Target, bacterial large ribosomal subunit protein uL18: MSLIRKKAQKTQRRVFRVRGNQFSRCEKPRITVFRSLANIYAQIIDDSTQKTLVSFSSLNLEKVQGDKKEVAKLVGLQLGKLAVEKAIKEVFFDRGRYKYHGRVKALADGLREAGLNF

Starting binder, a nanobody (VHH): QVQLQESGGGLVQPGGSLRLSCTASESLSSFLIVGWYRQISGKERELVARIYIYLPKTDYSDSVKGRFTITRDNTKNTVYLQMNSLKRGDTAVYYCNAIKFEGEKQLSIWGQGTQVTVSS

The two are predicted to dock like this:
Amino acid sequence: MSLIRKKAQKTQRRVFRVRGNQFSRCEKPRITVFRSLANIYAQIIDDSTQKTLVSFSSLNLEKVQGDKKEVAKLVGLQLGKLAVEKAIKEVFFDRGRYKYHGRVKALADGLREAGLNF
Amino acid sequence: QVQLQESGGGLVQPGGSLRLSCTASESLSSFLIVGWYRQISGKERELVARIYIYLPKTDYSDSVKGRFTITRDNTKNTVYLQMNSLKRGDTAVYYCNAIKFEGEKQLSIWGQGTQVTVSS
Repeated sequence: MSLIRKKAQKTQRRVFRVRGNQFSRCEKPRITVFRSLANIYAQIIDDSTQKTLVSFSSLNLEKVQGDKKEVAKLVGLQLGKLAVEKAIKEVFFDRGRYKYHGRVKALADGLREAGLNF
Repeated sequence: QVQLQESGGGLVQPGGSLRLSCTASESLSSFLIVGWYRQISGKERELVARIYIYLPKTDYSDSVKGRFTITRDNTKNTVYLQMNSLKRGDTAVYYCNAIKFEGEKQLSIWGQGTQVTVSS
């Protein structure tokens, strides 16, 4: 990640001009995804505080049998339900280095089915 | 606080049929999986059949495949187990089970159990 955010905020424009304030109010919680060979993990992060708001992983699904895409969809569904319970509905889906298909797409489908918008 | 209400158990002859019902106190959409387990006397509780609420997927134990069918009626918050071609070995207490999450914690909710007795 670049130094540009810090630099742009740090330099001579720290005045009450506060367009950054309005922009940061619009910045949505971010969904991140991590895949291993056997598991998939996801969390929703508040970037302004660097804190995880909710998280869920395939390890939380005890005794669930299914292919990796089926499991990924359930992970997305449960993460999304957790988010909605905390009044988190508008998010940014950050697929990182993963392509938007397969398990990542299945997870996203589950998140949308639970009621998240992105 | 979720409750599962079971019905449909009873005495039946070999080759007969029964339909078990499991009615939940809340919408089936709040669950991940709903299914049936049974406990044969002297044995541990075992899976019979389960239906995934958000996947087009059902699981059956090998011992009941082709004879039992699990279905659901979302409007009645009810899951059914149709048991055909019953055998004496199907005699057991049948329990409805539902899986949901509160937070990250998986909760397993059980019904009271209903006796199925297959005897000639």

The site on the target comprises a strand bearing Ser55 and Phe56, helical Asn60, a loop from Leu61 to Gly66, and a helical surface including Glu70, Leu74, Leu77, Gln78 and Lys81. The binder's CDR1 and CDR2 meet the helix, CDR2 and CDR3 meet the loop, and CDR3 also reaches the strand. Numbering is sequential along each chain and follows no antibody scheme.

All structures and binding outcomes here are computer predictions, not measurements. Each mutant is built on the working design, initially the starting binder, and replaces it only if predicted to bind better.

## Position 33

After Ile33→Val, the binder is predicted to bind about as before. Both side chains at this CDR1 position only graze the target's Val64, so removing one carbon appears to cost little. The working design keeps isoleucine.

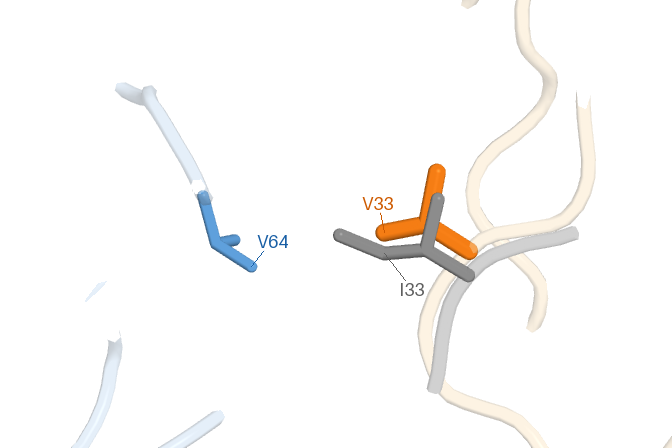
Ile33→Val beside target Val64, with the old side chain gray, the new one orange and target residues blue. In every panel, a dashed line is a polar contact in that particular model; only those that persist from model to model count as bonds in the text.

## Position 101

Versus the working design, the Phe101→Glu mutant is computed to be a much weaker binder. The CDR3 phenylalanine lies against the target's Phe56, Asn60, Leu61 and Gln78, whereas the mutant cannot be placed reliably. A carboxylate is costly to strip of water and presumably a poor substitute for a ring in this partly hydrophobic pocket.

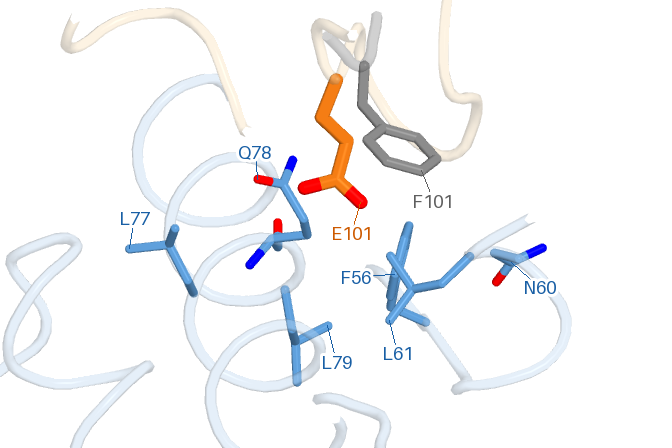
Phe101→Glu, laid onto the earlier pose, among target Phe56, Asn60, Leu61 and Gln78.

## Position 104

Glu104→Ile in the binder is expected to raise affinity for the target. This CDR3 residue gives up a hydrogen bond to the target's Ser55 and packs against neighbouring Phe56 instead. Covering an aromatic surface is plausibly worth more than a polar bond that competes with water. The mutant becomes the working design.

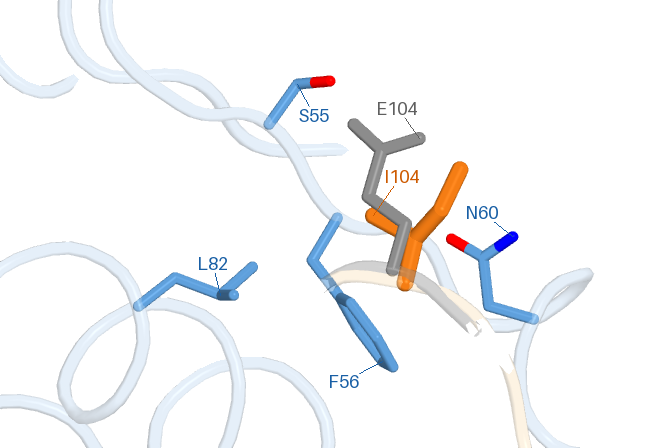
Glu104→Ile near target Ser55 and Phe56.

## Positions 30, 101 and 104

For Ser30→Ala/Phe101→His/Ile104→Ser, the prediction is sharply reduced binding. No dependable pose emerges. The binder's Ser30 only brushes target Lys81, but the other mutations make both residues covering target Phe56 smaller and more polar. That is a plausible cause, though their effects cannot be separated.

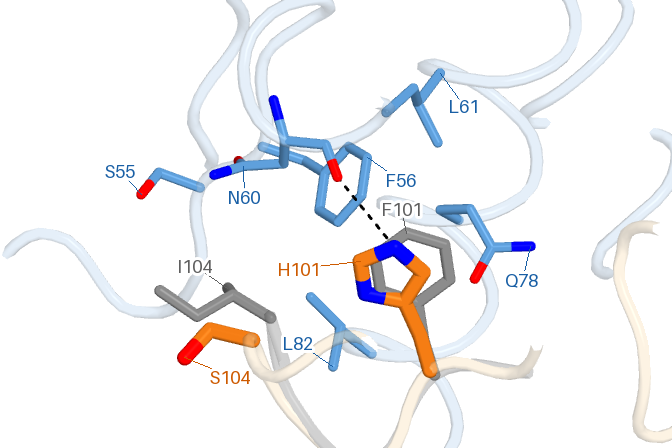
Phe101→His and Ile104→Ser near target Phe56, Asn60, Leu61 and Gln78.

## Positions 55, 57 and 106

Leu55→Tyr/Lys57→Tyr/Gln106→Lys yields a binder predicted to grip the target far less firmly. In the working design, CDR2 Leu55 rests on the target's Glu70, Lys73 and Leu74, Lys57 forms a salt bridge with that glutamate, and CDR3 Gln106 hydrogen-bonds to the backbone of target Glu62. The mutant's placement is uncertain; added bulk and the missing charge pair may both contribute.

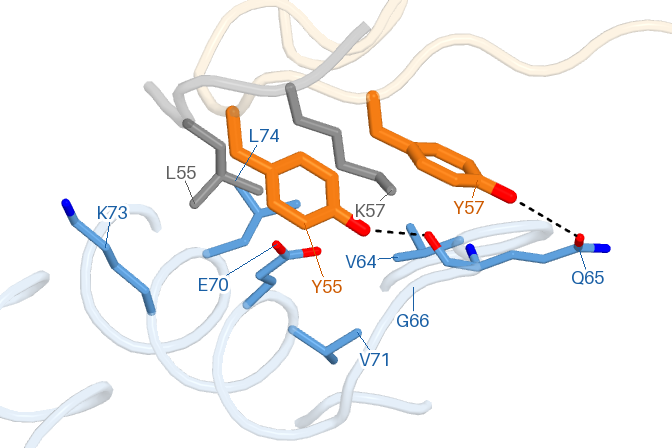
Leu55→Tyr and Lys57→Tyr near target Glu70, Lys73 and Leu74.

## Position 108

After Ser108→Asp, the binder is expected to bind much as it did. The CDR3 serine has no lasting contact, while aspartate forms a salt bridge with the target's Lys63. Meanwhile, binder Gln106 stops packing against target Glu62. The gain and loss may cancel, or the bridge may be worth little in water. Serine stays.

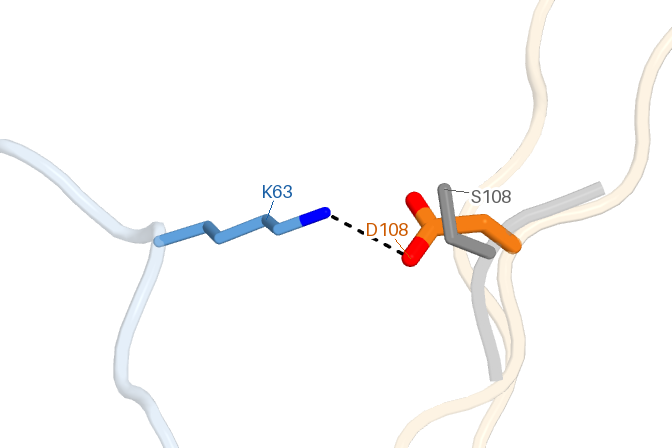
Ser108→Asp beside target Lys63.

## Position 54

Against the working design, Tyr54→Lys is modelled as the weaker binder. The CDR2 tyrosine lies on the target's Leu77 and Lys81, hydrogen-bonds to the latter, and makes a backbone hydrogen bond to target Lys73. Lysine retains only the Leu77 contact, and binder Ser29 also loses its backbone bond to target Lys81. Losing the ring and placing like charges together could both hurt.

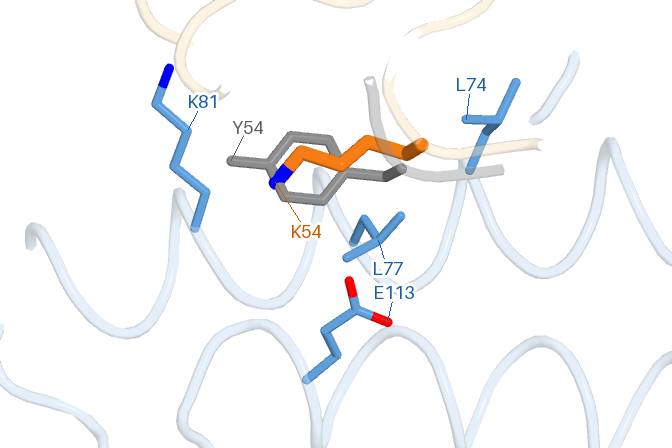
Tyr54→Lys near target Leu77, Lys81 and Glu113.

## Positions 32, 50 and 54

Leu32→Ile/Arg50→Lys/Tyr54→Phe is expected to lower affinity. Binder Lys50 preserves arginine's hydrogen bond to the backbone of target Lys63, but Ile32 loses leucine's packing on target Leu74. Phe54, lacking the hydroxyl, keeps only its contact with target Leu77. These conservative changes suggest that branching and polar groups matter, without showing which matters more.

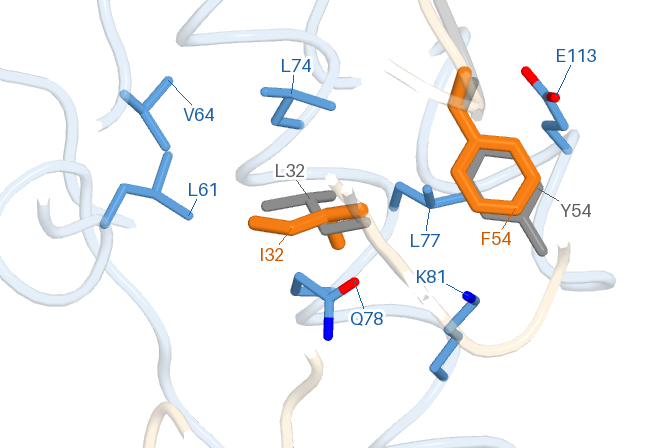
Tyr54→Phe and Leu32→Ile near target Leu74, Leu77, Gln78 and Lys81.

## Positions 50, 54 and 106

With Arg50→Trp/Tyr54→Trp/Gln106→Lys, the forecast is much poorer binding. The new residues at binder positions 50 and 106 merely skim the target loop, losing the hydrogen bonds to its Lys63 and Glu62 backbone. Trp54 covers target Leu77 and Lys81 but lacks tyrosine's hydrogen bonds. Binder Ile104 gains contact with target Asn60, apparently too little to offset these losses.

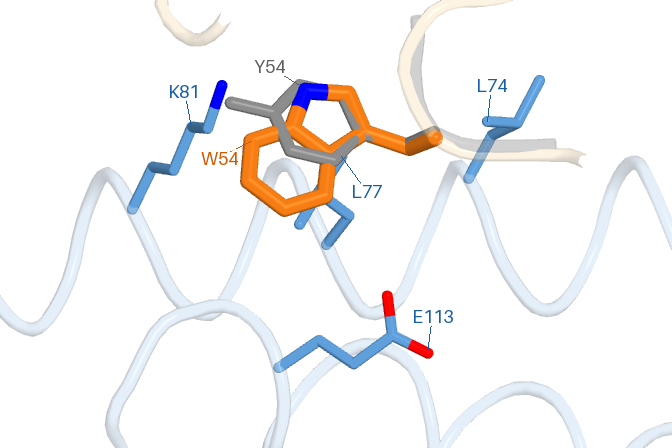
Tyr54→Trp near target Leu74, Leu77, Lys81 and Glu113.

## Position 55

Leu55→Phe produces a binder modelled to hold the target far more loosely, with no well-defined pose. Leucine fits against the target's Glu70, Lys73 and Leu74. Since phenylalanine is also hydrophobic, the likely problem is shape: a rigid, larger ring may not fit against this part of the helix.

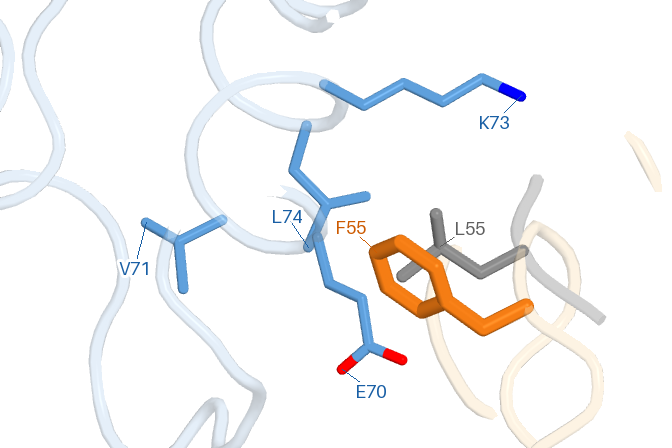
Leu55→Phe near target Glu70, Val71, Lys73 and Leu74.

## Positions 33, 100 and 106

After Ile33→Val/Lys100→Met/Gln106→Glu, the binder is predicted to bind more tightly. Its Glu106 packs against the target's Glu62 and Lys63 and hydrogen-bonds to the backbone of both, where glutamine engages only Glu62. Binder Val33 now packs on target Val64, and Ile99 on target Lys63 and Val64, although binder Leu32 loses its hold on target Leu74. Neither lysine nor methionine at position 100 makes steady contact.

A closer fit to the loop seems to outweigh the like charges of binder Glu106 and target Glu62. Ile33→Val alone is neutral in the starting binder, and no single mutation can take the credit here. All three enter the working design.

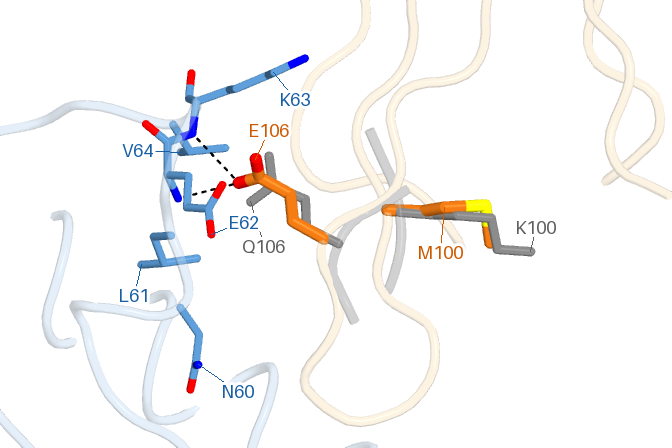
Gln106→Glu and Lys100→Met near the target stretch from Asn60 to Val64.

## Position 99

Compared with the working design, the Ile99→Phe mutant is computed to be a far weaker binder. The CDR3 isoleucine nestles against the target's Lys63 and Val64, and with phenylalanine the model finds no convincing arrangement. The ring may crowd the closely fitted loop.

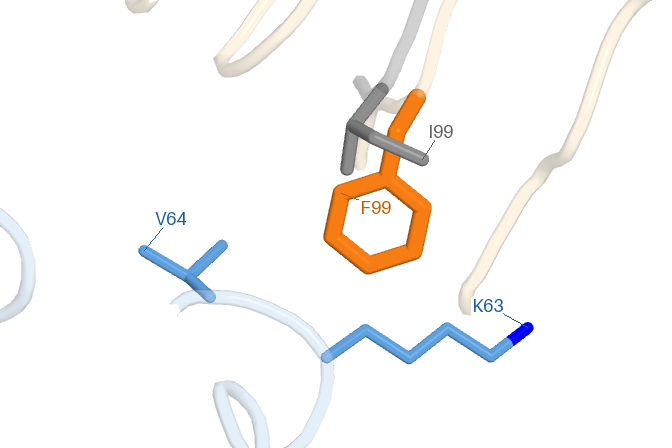
Ile99→Phe beside target Lys63 and Val64.

## Positions 54, 55 and 103

Tyr54→Gly/Leu55→Ile/Gly103→Ala is expected to lower affinity greatly. Binder Gly54 keeps the backbone bond to target Lys73 but has no side chain to meet target Leu77, Lys81 or Glu113. Ile55 retains leucine's partners, and position 103 remains marginal. Other contacts shift: binder Leu32 moves from target Gln78 to Leu61 and Leu74, Lys57 replaces Tyr52 in bonding to the target's Gln65 backbone, and Val33 leaves target Val64. The missing ring is a likely contributor.

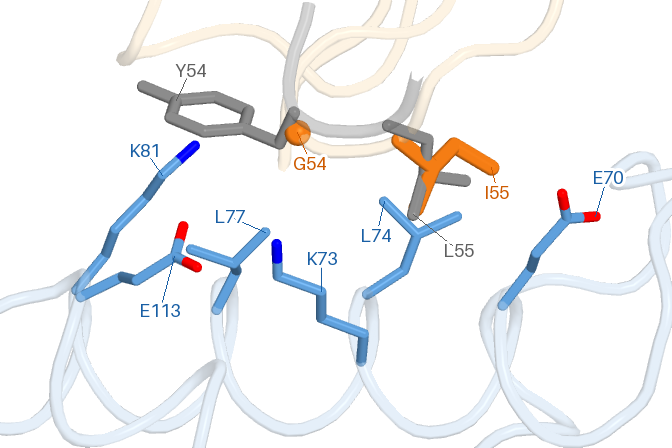
Tyr54→Gly and Leu55→Ile near target Glu70, Lys73, Leu74, Leu77, Lys81 and Glu113.

## Positions 33, 54 and 101

Val33→Tyr/Tyr54→Met/Phe101→Gln is predicted to reduce binding severely, and its pose is unresolved. The mutant removes the rings that cover target Leu77 and Phe56, and puts a bulky residue where valine meets target Val64. Any of these changes could be responsible.

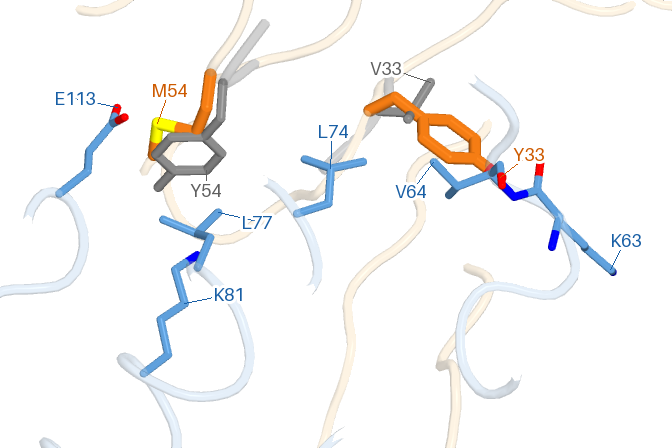
Tyr54→Met and Val33→Tyr, laid onto the earlier pose, near target Val64, Leu77 and Lys81.

## Position 101

Phe101→Thr gives a binder expected to grip the target much less firmly, with no trustworthy pose. Threonine is probably too short to span the target's Phe56, Asn60, Leu61 and Gln78. Because it is uncharged, the result suggests that glutamate's earlier penalty reflects the absent ring as well as any cost of charge.

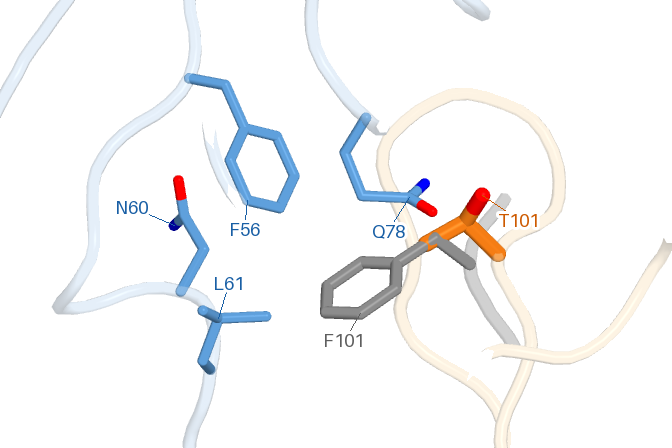
Phe101→Thr, laid onto the earlier pose, among target Phe56, Asn60, Leu61 and Gln78.

## Positions 54, 101 and 108

After Tyr54→Glu/Phe101→Trp/Ser108→Ala, the binder is predicted to bind far more loosely. Its Trp101 keeps phenylalanine's partners and adds a hydrogen bond to target Gln78, as does the Gly103 backbone. Ala108 packs on target Lys63, and Glu106 on target Leu61. However, Glu54 retains only target Leu77, forming no salt bridge with Lys81, while binder Ser29, Leu32 and Val33 lose contacts. The losses at position 54 and in CDR1 may dominate, leaving tryptophan's own effect unknown.

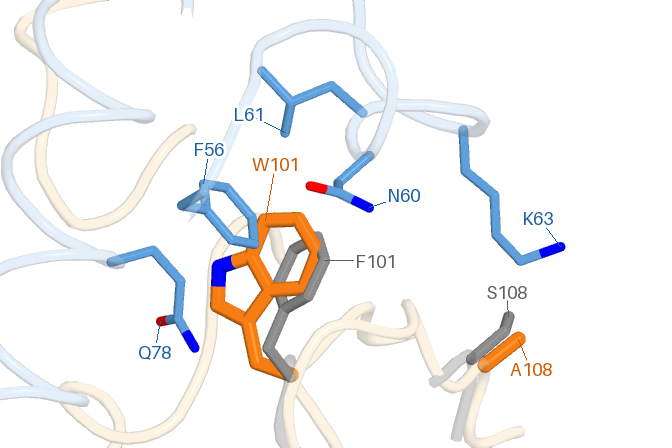
Phe101→Trp and Ser108→Ala near target Phe56, Asn60, Leu61, Lys63 and Gln78.

## Positions 52, 55 and 104

Relative to the working design, Tyr52→Asp/Leu55→Met/Ile104→Val is modelled as a much weaker binder, and it cannot be positioned with confidence. Aspartate may be too short to reproduce tyrosine's hydrogen bond to the target's Gln65 backbone. Methionine changes the shape presented to the helix, and valine offers target Phe56 less surface. Their separate effects are unknown.

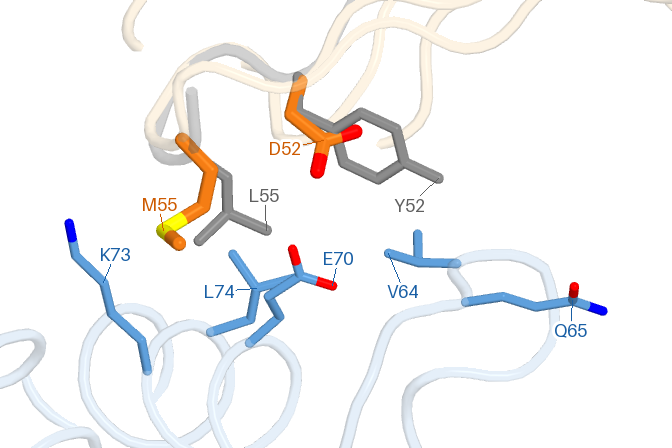
Leu55→Met and Tyr52→Asp, laid onto the earlier pose, near target Gln65, Glu70, Lys73 and Leu74.

## What the target favors

The best design carries Ile33→Val/Lys100→Met/Glu104→Ile/Gln106→Glu. It is predicted to bind far better than the starting binder, with moderate confidence in the modelled interface.

Final binder: QVQLQESGGGLVQPGGSLRLSCTASESLSSFLVVGWYRQISGKERELVARIYIYLPKTDYSDSVKGRFTITRDNTKNTVYLQMNSLKRGDTAVYYCNAIMFEGIKELSIWGQGTQVTVSS

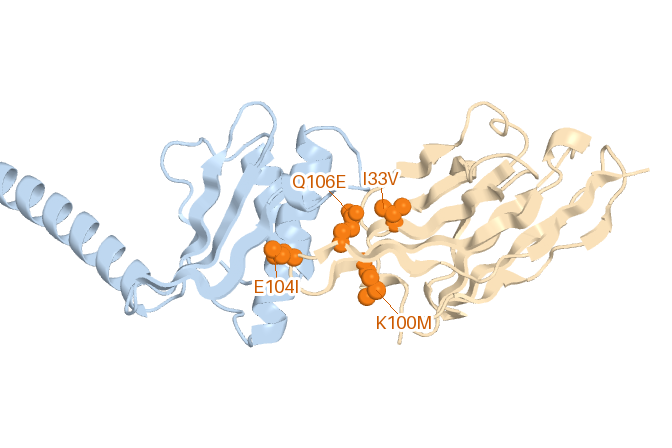
The final complex, with the target pale blue, the binder pale orange and side chains that differ from the start shown as orange spheres.

The predictions favor hydrophobic cover for the target's Phe56, supplied by a phenylalanine ring at binder position 101 and isoleucine at 104. Along the target helix they favor Tyr54, which offers a ring to Leu77 and a hydroxyl to Lys81, together with Leu55. The salt bridge from binder Lys57 to target Glu70 persists, though it is never tested alone.

At the target loop, the favored design places compact Val33 and Ile99 against Val64 and uses Arg50, Tyr52 and Glu106 to hydrogen-bond to the backbone. The support for Val33, Met100 and Glu106 applies only to the set.

The predictions argue against small or charged residues at binder position 101, against replacing Tyr54, and against phenylalanine at 55 or 99. An added salt bridge from position 108 brings no predicted gain. Overall, they favor side chains that fit the target's hydrophobic patches closely while preserving hydrogen bonds to its loop.